Substitutions in a minibinder against a Hymenobacter STAS/SEC14 domain-containing protein

The target was a STAS/SEC14 domain-containing protein from Hymenobacter.

Target sequence: MMLRDIPTILMQYDAAAALVRAAWRRGCPLAEFVPSLTRLVAFSCRHPVRYWLMNIDQLPPMGPVEQAWIMESWFPAMAATSVQHLALVLPPDLHNHMVATAPIFNPPTAMTFELHFFPDDATAFDWLLEHDPRRRELWQEWEAELARLHRDAPDCADAYG

Starting binder sequence: MSKKEKEDKEFFNNLKFLGMIAILKARGYDKPPTEEELKEIEEKAVEILRKITPGFDEWYKKQ

Backbone model:
């Protein structure tokens, strides 16, 4: 099921697969990062989620506020969820690549989930759902929504306008 | 080498390099690290990445 509650994030949830799949939408401002991810983590606390896939390819360069929030709030909040596997799709941008990966080399808390890095969504998705019979259906659902957004609201400015 | 293989190779190399930088920053070196310190930092970054990054161990063994 595609969820539209968080306008900065393209979001898919499937209860049977226990999957949250999210991607930062092109053009959405960095100021919305902390509020948006806070809502996404809260969703992941209220629903059964085993697999968490996040793509930050389109995220603006993260600053000190976002970096501190990741270390001080996001890691503890994620550790309290039911998430077992977190796949992070890393951007080609070296700055955000470093900011997103740095915590694993000096983690703020003991991690209760496995964190995995991937170069693209397809690799991450296939790895998480290797044995799930609905893998193809869930992939097609996401692609259809992405195509709809490209036609009707290609970025955050268009979605709000 | 295919475009996909080239992109994967760059991805893994960036992970290792940036992982080493993350360790360097956390340790707070006041002077440039020695070659021995850099080797130890690389070994630490590789140890972590082998556990958490699918395909990294296979890539690293070929280097």
């Amino acid at each position: 099921m595609m969820l539209r509650d968080i306008p900065t994030i393209l979001m898919q949830y499937d209860a049977a697969a226990a999957l949250v799949r999210a991607a930062w939408r092109r053009g959405c401002p960095l100021a919305e990062f902390v509020p948006s991810l806070t809502r996404l983590v809260a969703f992941s606390c209220r629903h059964p989620v085993r697999y968490w896939l996040m793509n930050i390819d389109q995220l603006p360069p993260m600053g000190p506020v976002e970096q501190a929030w990741i270390m001080e709030s996001w890691f503890p909040a994620m550790a309290a969820t039911s998430v077992q596997h977190l796949a992070l799709v890393l951007p080609p941008d070296l700055h955000n690549h470093m900011v997103a990966t740095a915590p694993i080399f000096n983690p703020p808390t003991a991690m209760t989930f496995e964190l995995h890095f991937f170069p693209d969504d397809a690799t991450a998705f296939d790895w998480l759902l290797e044995h799930d019979p609905r893998r193809r259906e869930l992939w097609q659902e996401w692609e259809a929504e992405l195509a709809r957004l490209h036609r009707d609201a290609p970025d955050c400015a268009d979605a709000y306008g | 080498m295919s475009k996909k293989e080239k992109e994967d190779k760059e991805f893994f190399n960036n992970l290792k390099f940036l992982g080493m930088i993350a360790i360097l920053k956390a340790r707070g070196y006041d002077k440039p690290p020695t070659e021995e310190e850099l080797k130890e930092i690389e070994e630490k970054a590789v140890e972590i990445l082998r556990k958490i990054t699918p395909g990294f161990d296979e890539w690293y063994k070929k280097q």

All structures and binding effects described here were computed rather than measured, and may be mistaken.

The first candidate was L15A+I21L, in the binder's first helix, where Leu15 lay against target His97 and Phe117 and Ile21 grazed target Met98. In complex with the target, the variant was predicted to be affinity-reducing. No reliable pose emerged. Shortening Leu15 may have left hydrophobic surface uncovered, although neither substitution was tested alone.

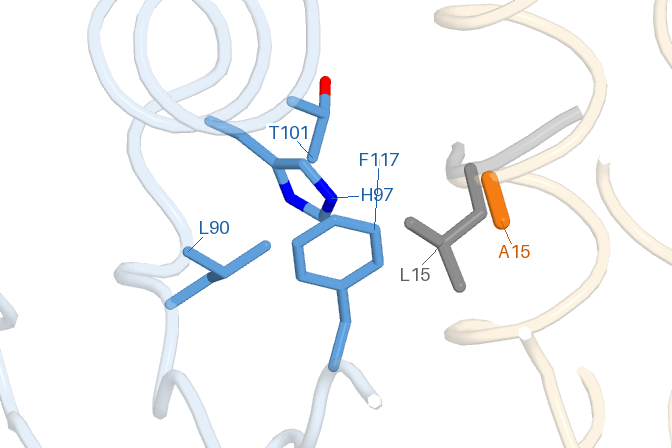
L15A near target Leu90, His97, Thr101 and Phe117, with the old side chain gray, the new one orange and target residues blue. These views use one predicted model apiece and draw its polar contacts as dashes; the text goes by what most predictions agree on, which may be fewer bonds.

L15A+L18Q changed Leu15 together with binder Leu18, which rested on target His97 and Met98 a helical turn away. Applied to the running best, still the starting design, the pair was predicted to disfavor binding. The binder could not be placed with confidence. A small alanine and a polar glutamine probably made a poorer cover for this patch than the leucines.

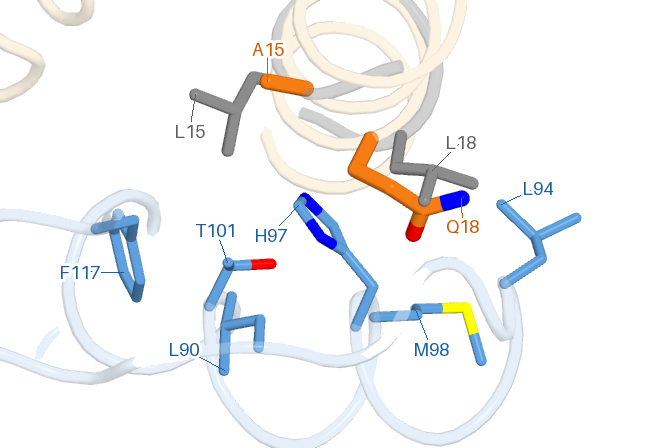
L15A+L18Q near target Leu94, His97, Met98 and Phe117.

F11H+L15F altered Leu15 and binder Phe11, whose ring met target Leu90, His97, Phe117, Phe118 and Pro119. The expected effect on affinity was detrimental. The pose was again uncertain. Histidine is smaller and more polar than phenylalanine and may have suited this largely nonpolar site less well.

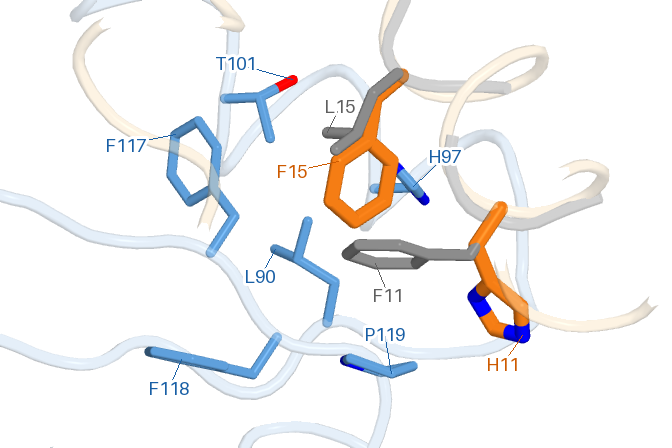
F11H+L15F laid onto the earlier pose, near target Leu90, His97, Phe117 and Phe118.

In D8L+I52N, binder Asp8 had only brushed target Pro119. Ile52, in the second helix, had packed against target Ile104 and Phe117 while its backbone hydrogen-bonded to His116. The substitutions appeared to leave predicted affinity much higher, and this candidate became the running best. Leu8 remained peripheral. Asn52 lost the Phe117 packing, kept the other contacts and added a hydrogen bond to the backbone of target Leu115. Pairing an amide with a strand's backbone is a plausible source of the gain, though a contribution from Leu8 could not be excluded.

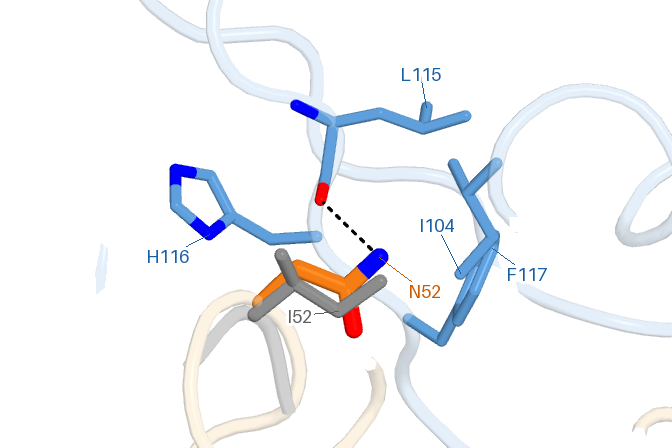
I52N near target Ile104, Leu115, His116 and Phe117.

I48K+P54K replaced binder Ile48, which had contacted target Ile104 and Phe105, and the loop residue Pro54, which had lain on target Phe118 and Trp127. The variant was computed to be strongly affinity-reducing. It yielded no dependable pose, perhaps because both lysines brought charge to hydrophobic surfaces.

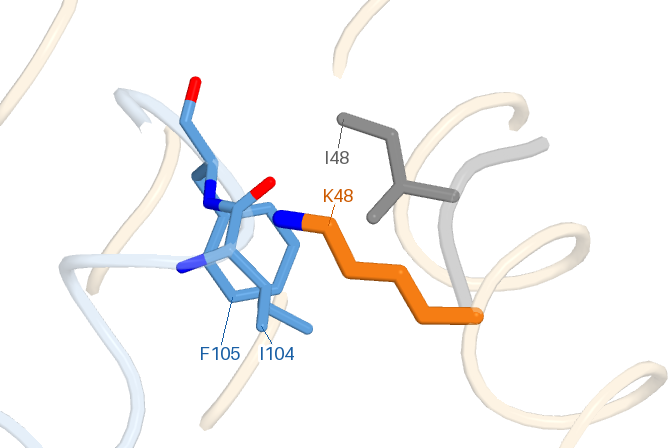
I48K laid onto the earlier pose, near target Ile104 and Phe105.

L15F+G19T changed binder Leu15, beside target His97 and Phe117, and Gly19, which skimmed target Phe105. Applied to the running best, it was predicted to disfavor binding heavily. The complex was not confidently modelled. Both side chains grew and may have held the first helix away from the target.

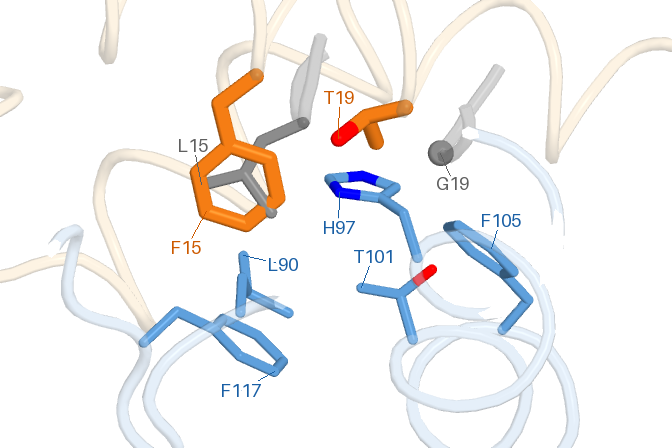
L15F+G19T near target His97, Thr101, Phe105 and Phe117.

T53V+P54A fell in the binder loop, where Thr53 made marginal contact with target Phe117 and Pro54 met Phe118 and Trp127. The expected effect on affinity was highly detrimental. No convincing pose was obtained. As with P54K, removing proline may have cost both its packing against aromatic rings and its restraint on the loop.

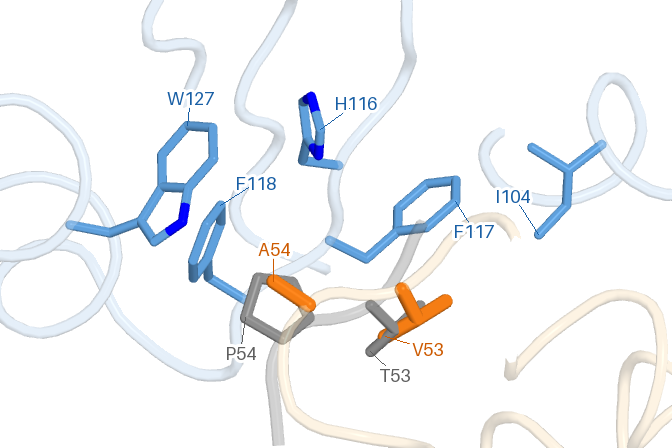
T53V+P54A near target Phe117, Phe118 and Trp127.

L15R+I48F involved both binder helices, with Leu15 facing target His97 and Phe117 and Ile48 facing target Ile104 and Phe105. In the predictions, it left affinity far lower. The binding mode was unresolved, so the charge of Arg15 and the bulk of Phe48 both remained possible causes.

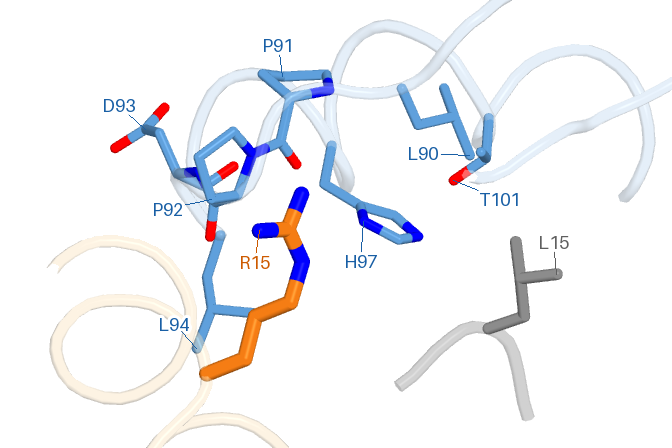
L15R laid onto the earlier pose, near target Leu90, Leu94, His97 and Thr101.

F11W+I48L changed binder Phe11, in the site formed by target Leu90, His97 and Phe117 to Pro119, and Ile48, against target Ile104 and Phe105. The variant was predicted to be affinity-enhancing and became the running best. Trp11 kept the same partners except His97, and Leu48 kept those of isoleucine. Binder Asn14 stopped packing on target Leu94, and Leu15 on His97 and Phe117. The contacts therefore did not explain the gain, although the broader indole ring or leucine's different branching may have fitted better.

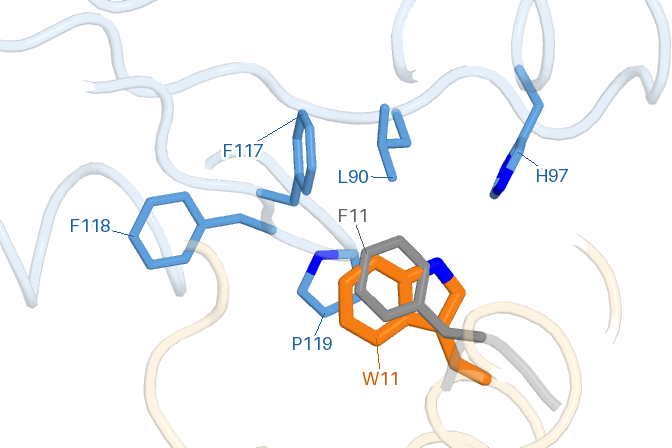
F11W near target Leu90, His97, Phe117, Phe118 and Pro119.

L18I+G19K replaced binder Leu18, now against target Leu94, His97 and Met98, and Gly19, at the edge of target Phe105. Applied to the running best, it was expected to disfavor binding greatly. No trustworthy pose resulted. Lysine may have lacked room at position 19, and a β-branched isoleucine may have fitted the helix less well.

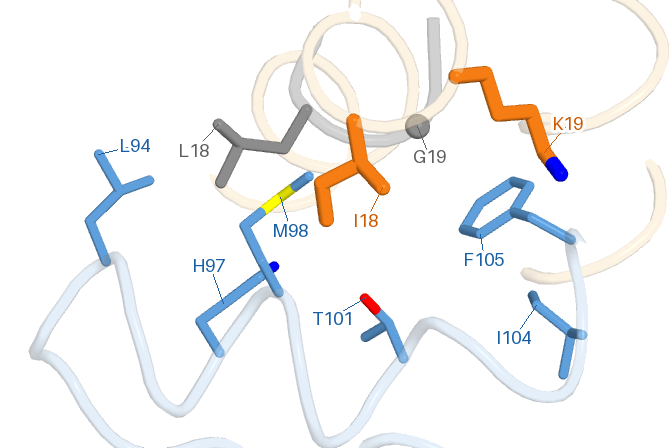
L18I+G19K laid onto the earlier pose, near target Leu94, His97, Met98 and Phe105.

In I23P+L49I, binder Ile23 had touched target Phe105, and Leu49 had spanned target Ile104, Phe105 and Phe117. The computed effect on affinity was severely detrimental. Pro23 made no persistent contact and Ile49 reached only Phe105. Binder Ala22 lost Phe105 and Leu48 lost Ile104, while Leu8, Trp11 and Asn14 gained packing on target Pro119, His97 and Leu94, respectively. Proline may have distorted the first helix, compounding the reduced coverage at position 49.

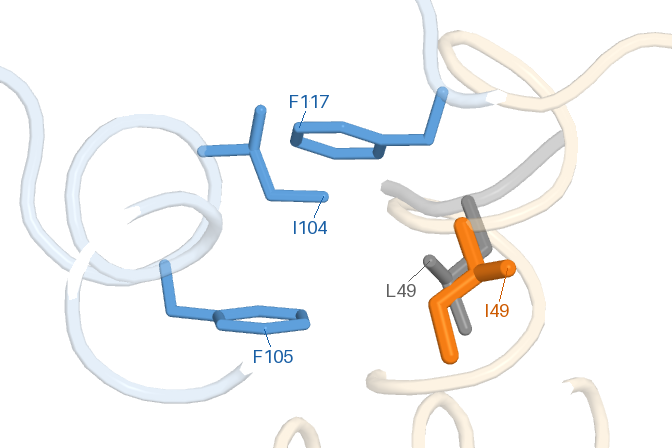
L49I near target Ile104, Phe105 and Phe117.

L18I+N52L changed binder Leu18, on target Leu94, His97 and Met98, and Asn52, which by now packed against target Ile104 and Phe117 and hydrogen-bonded to the backbones of Leu115 and Phe117. It appeared to leave predicted affinity much lower. Ile18 kept its partners. Leu52 retained the packing and bonded through its backbone to His116 and Phe117, but lost the bond to Leu115. Binder Leu8, Trp11 and Asn14 gained contacts, while Ile23 and Leu48 lost some. Together with I52N, this suggested that the Leu115 hydrogen bond mattered, although Ile18 may have shared the cost.

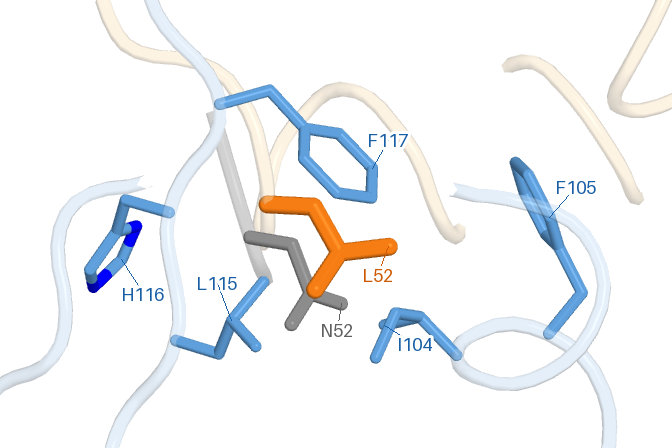
N52L near target Ile104, Leu115, His116 and Phe117.

W11Y+A26T replaced binder Trp11, against target Leu90, Phe117, Phe118 and Pro119, and Ala26, which had no stable contact. The variant was modelled as strongly affinity-reducing. Tyr11 hydrogen-bonded to the backbones of target Phe117 and Phe118, Thr26 reached target Asn106, and binder Leu15 met target Leu90. However, binder positions 11, 49 and 52 all stopped packing on Phe117, a loss that the new contacts apparently did not offset.

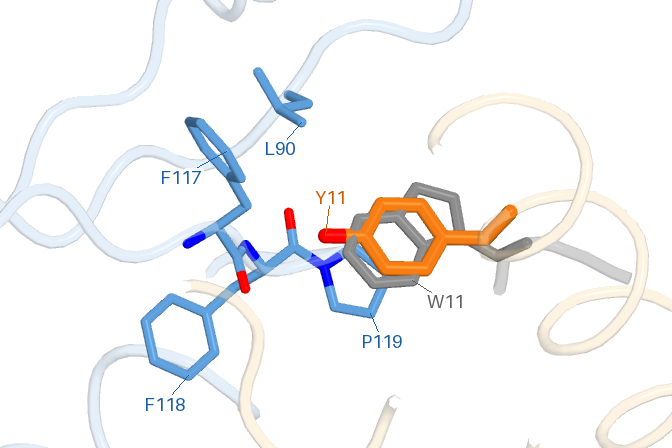
W11Y near target Leu90, Phe117, Phe118 and Pro119.

A22L+A26L changed successive turns of the binder's first helix, where Ala22 touched target Phe105 and Ala26 had no lasting partner. Applied to the running best, it was predicted to favor binding and was carried forward. Leu22 extended across target Met98, Thr101 and Phe105, and Leu26 met Phe105 and Asn106. The longer side chains probably buried surface on the target helix that alanine could not reach.

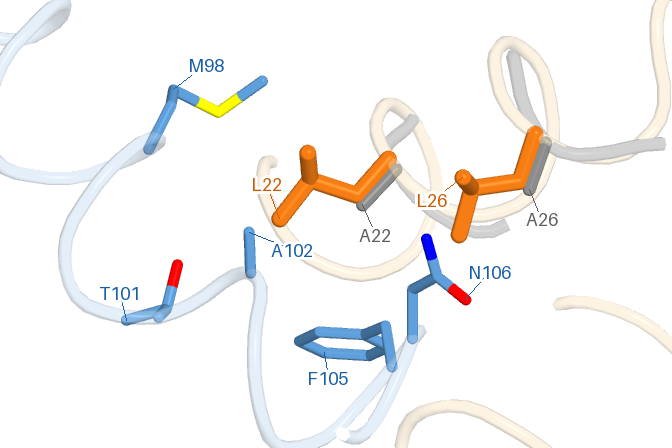
A22L+A26L near target Met98, Thr101, Phe105 and Asn106.

W11M+N52T replaced binder Trp11, on target Leu90 and Phe117 to Pro119, and Asn52, bonded to the backbones of target Leu115 and Phe117. The expected effect on affinity was very detrimental. No pose could be assigned reliably. Methionine lacks a flat ring, and threonine may have been too short to reproduce the Leu115 hydrogen bond.

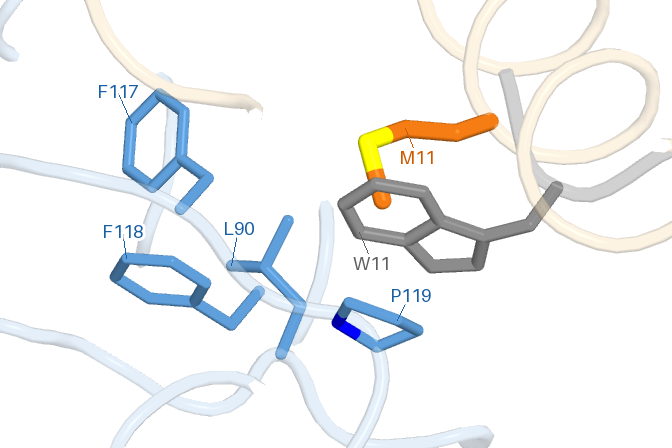
W11M laid onto the earlier pose, near target Leu90, Phe117, Phe118 and Pro119.

In L15R+A45E, binder Leu15 by now only grazed target Leu90, His97 and Thr101, while Ala45, in the second helix, grazed target Phe105. The pair seemed to leave computed affinity far lower. The pose was indeterminate. Long, charged side chains may have been hard to accommodate at these positions despite the light contacts they replaced.

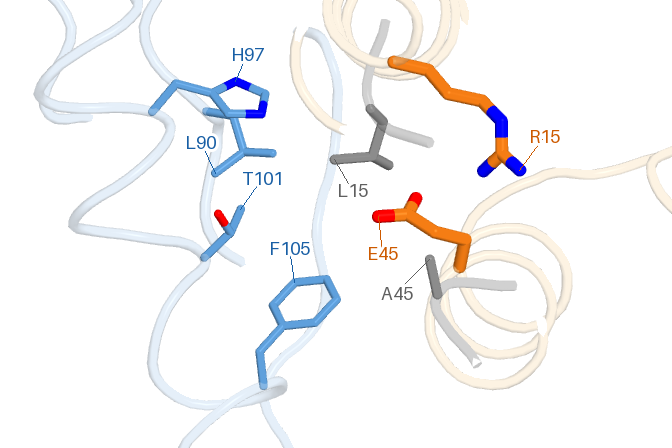
L15R+A45E laid onto the earlier pose, near target Leu90, His97, Thr101 and Phe105.

L15R+L22E changed the lightly engaged Leu15 together with binder Leu22, which covered target Met98, Thr101 and Phe105. The variant was predicted to be sharply affinity-reducing. Arg15 packed against target Leu90, His97, Thr101 and Phe117 and hydrogen-bonded to His97 and Thr101, and binder Leu8 met target Pro119. Glu22, however, retained only Phe105, binder Leu48 and Leu49 lost Ile104, and Leu49 also lost Phe117. Arginine may have displaced the second helix, while glutamate covered the nonpolar patch poorly.

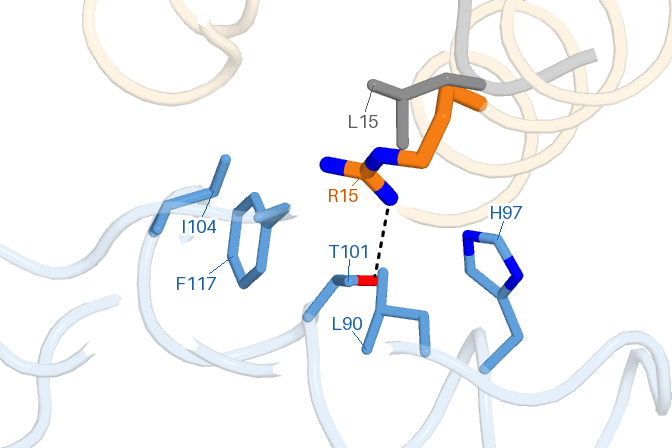
L15R near target Leu90, His97, Thr101, Ile104 and Phe117.

G19A+L26Q replaced binder Gly19, just within reach of target Phe105, and Leu26, against target Phe105 and Asn106. Applied to the running best, it was expected to disfavor binding. Ala19 packed on Phe105, but Gln26 scarcely reached it. Binder Leu18 lost target Met98, and Leu49 lost Ile104 and Phe105. Even a methyl group at position 19 may have pushed neighboring residues off the target, though the polar Gln26 could also have been responsible.

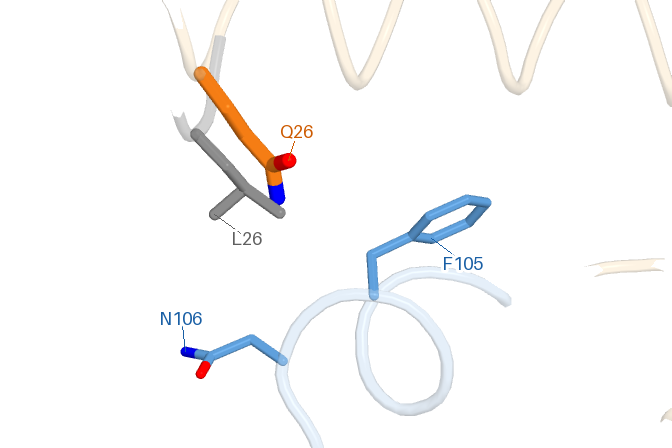
L26Q near target Phe105 and Asn106.

The best design overall carried D8L+F11W+A22L+A26L+I48L+I52N. It had a confidently modelled interface and was predicted to bind far better than the starting design.

Final binder sequence: MSKKEKELKEWFNNLKFLGMILILKLRGYDKPPTEEELKEIEEKAVELLRKNTPGFDEWYKKQ

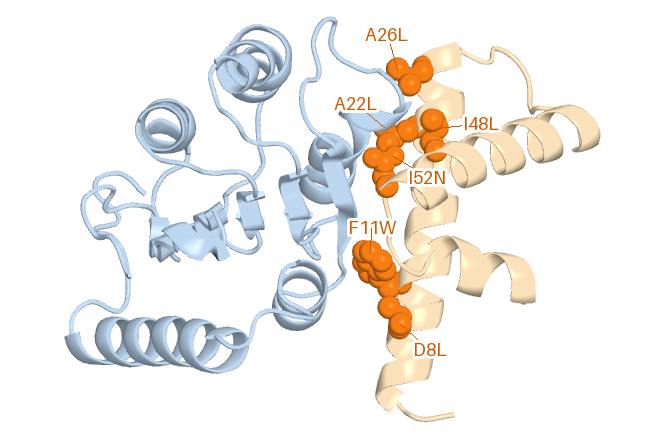
The final complex, with the target pale blue, the binder pale orange and side chains that differ from the start as orange spheres.

Overall, the predictions favored broad hydrophobic coverage of target Phe105 and Phe117, supported by well-placed polar contacts. Binder position 11 did best with tryptophan against target Leu90 and Phe117 to Pro119. Leucines at 18, 22 and 26, with Ile21 and Ile23, covered the target surface from His97 to Asn106, while Leu48 and Leu49 met Ile104 and Phe105. Position 52 favored asparagine, able to hydrogen-bond to the target's Leu115 backbone. Binder Thr53 rested on target Phe117, Pro54 lay against Phe118 and Trp127, and Lys4, never varied, formed a salt bridge with target Asp120.

The predictions argued against charge at binder positions 15, 22, 45, 48 and 54, proline within the first helix, any enlargement of Gly19, and replacement of Leu15 or Pro54. New hydrogen bonds did not rescue candidates that lost packing on target Phe117. Because substitutions were always made in pairs, each positional preference remained an inference.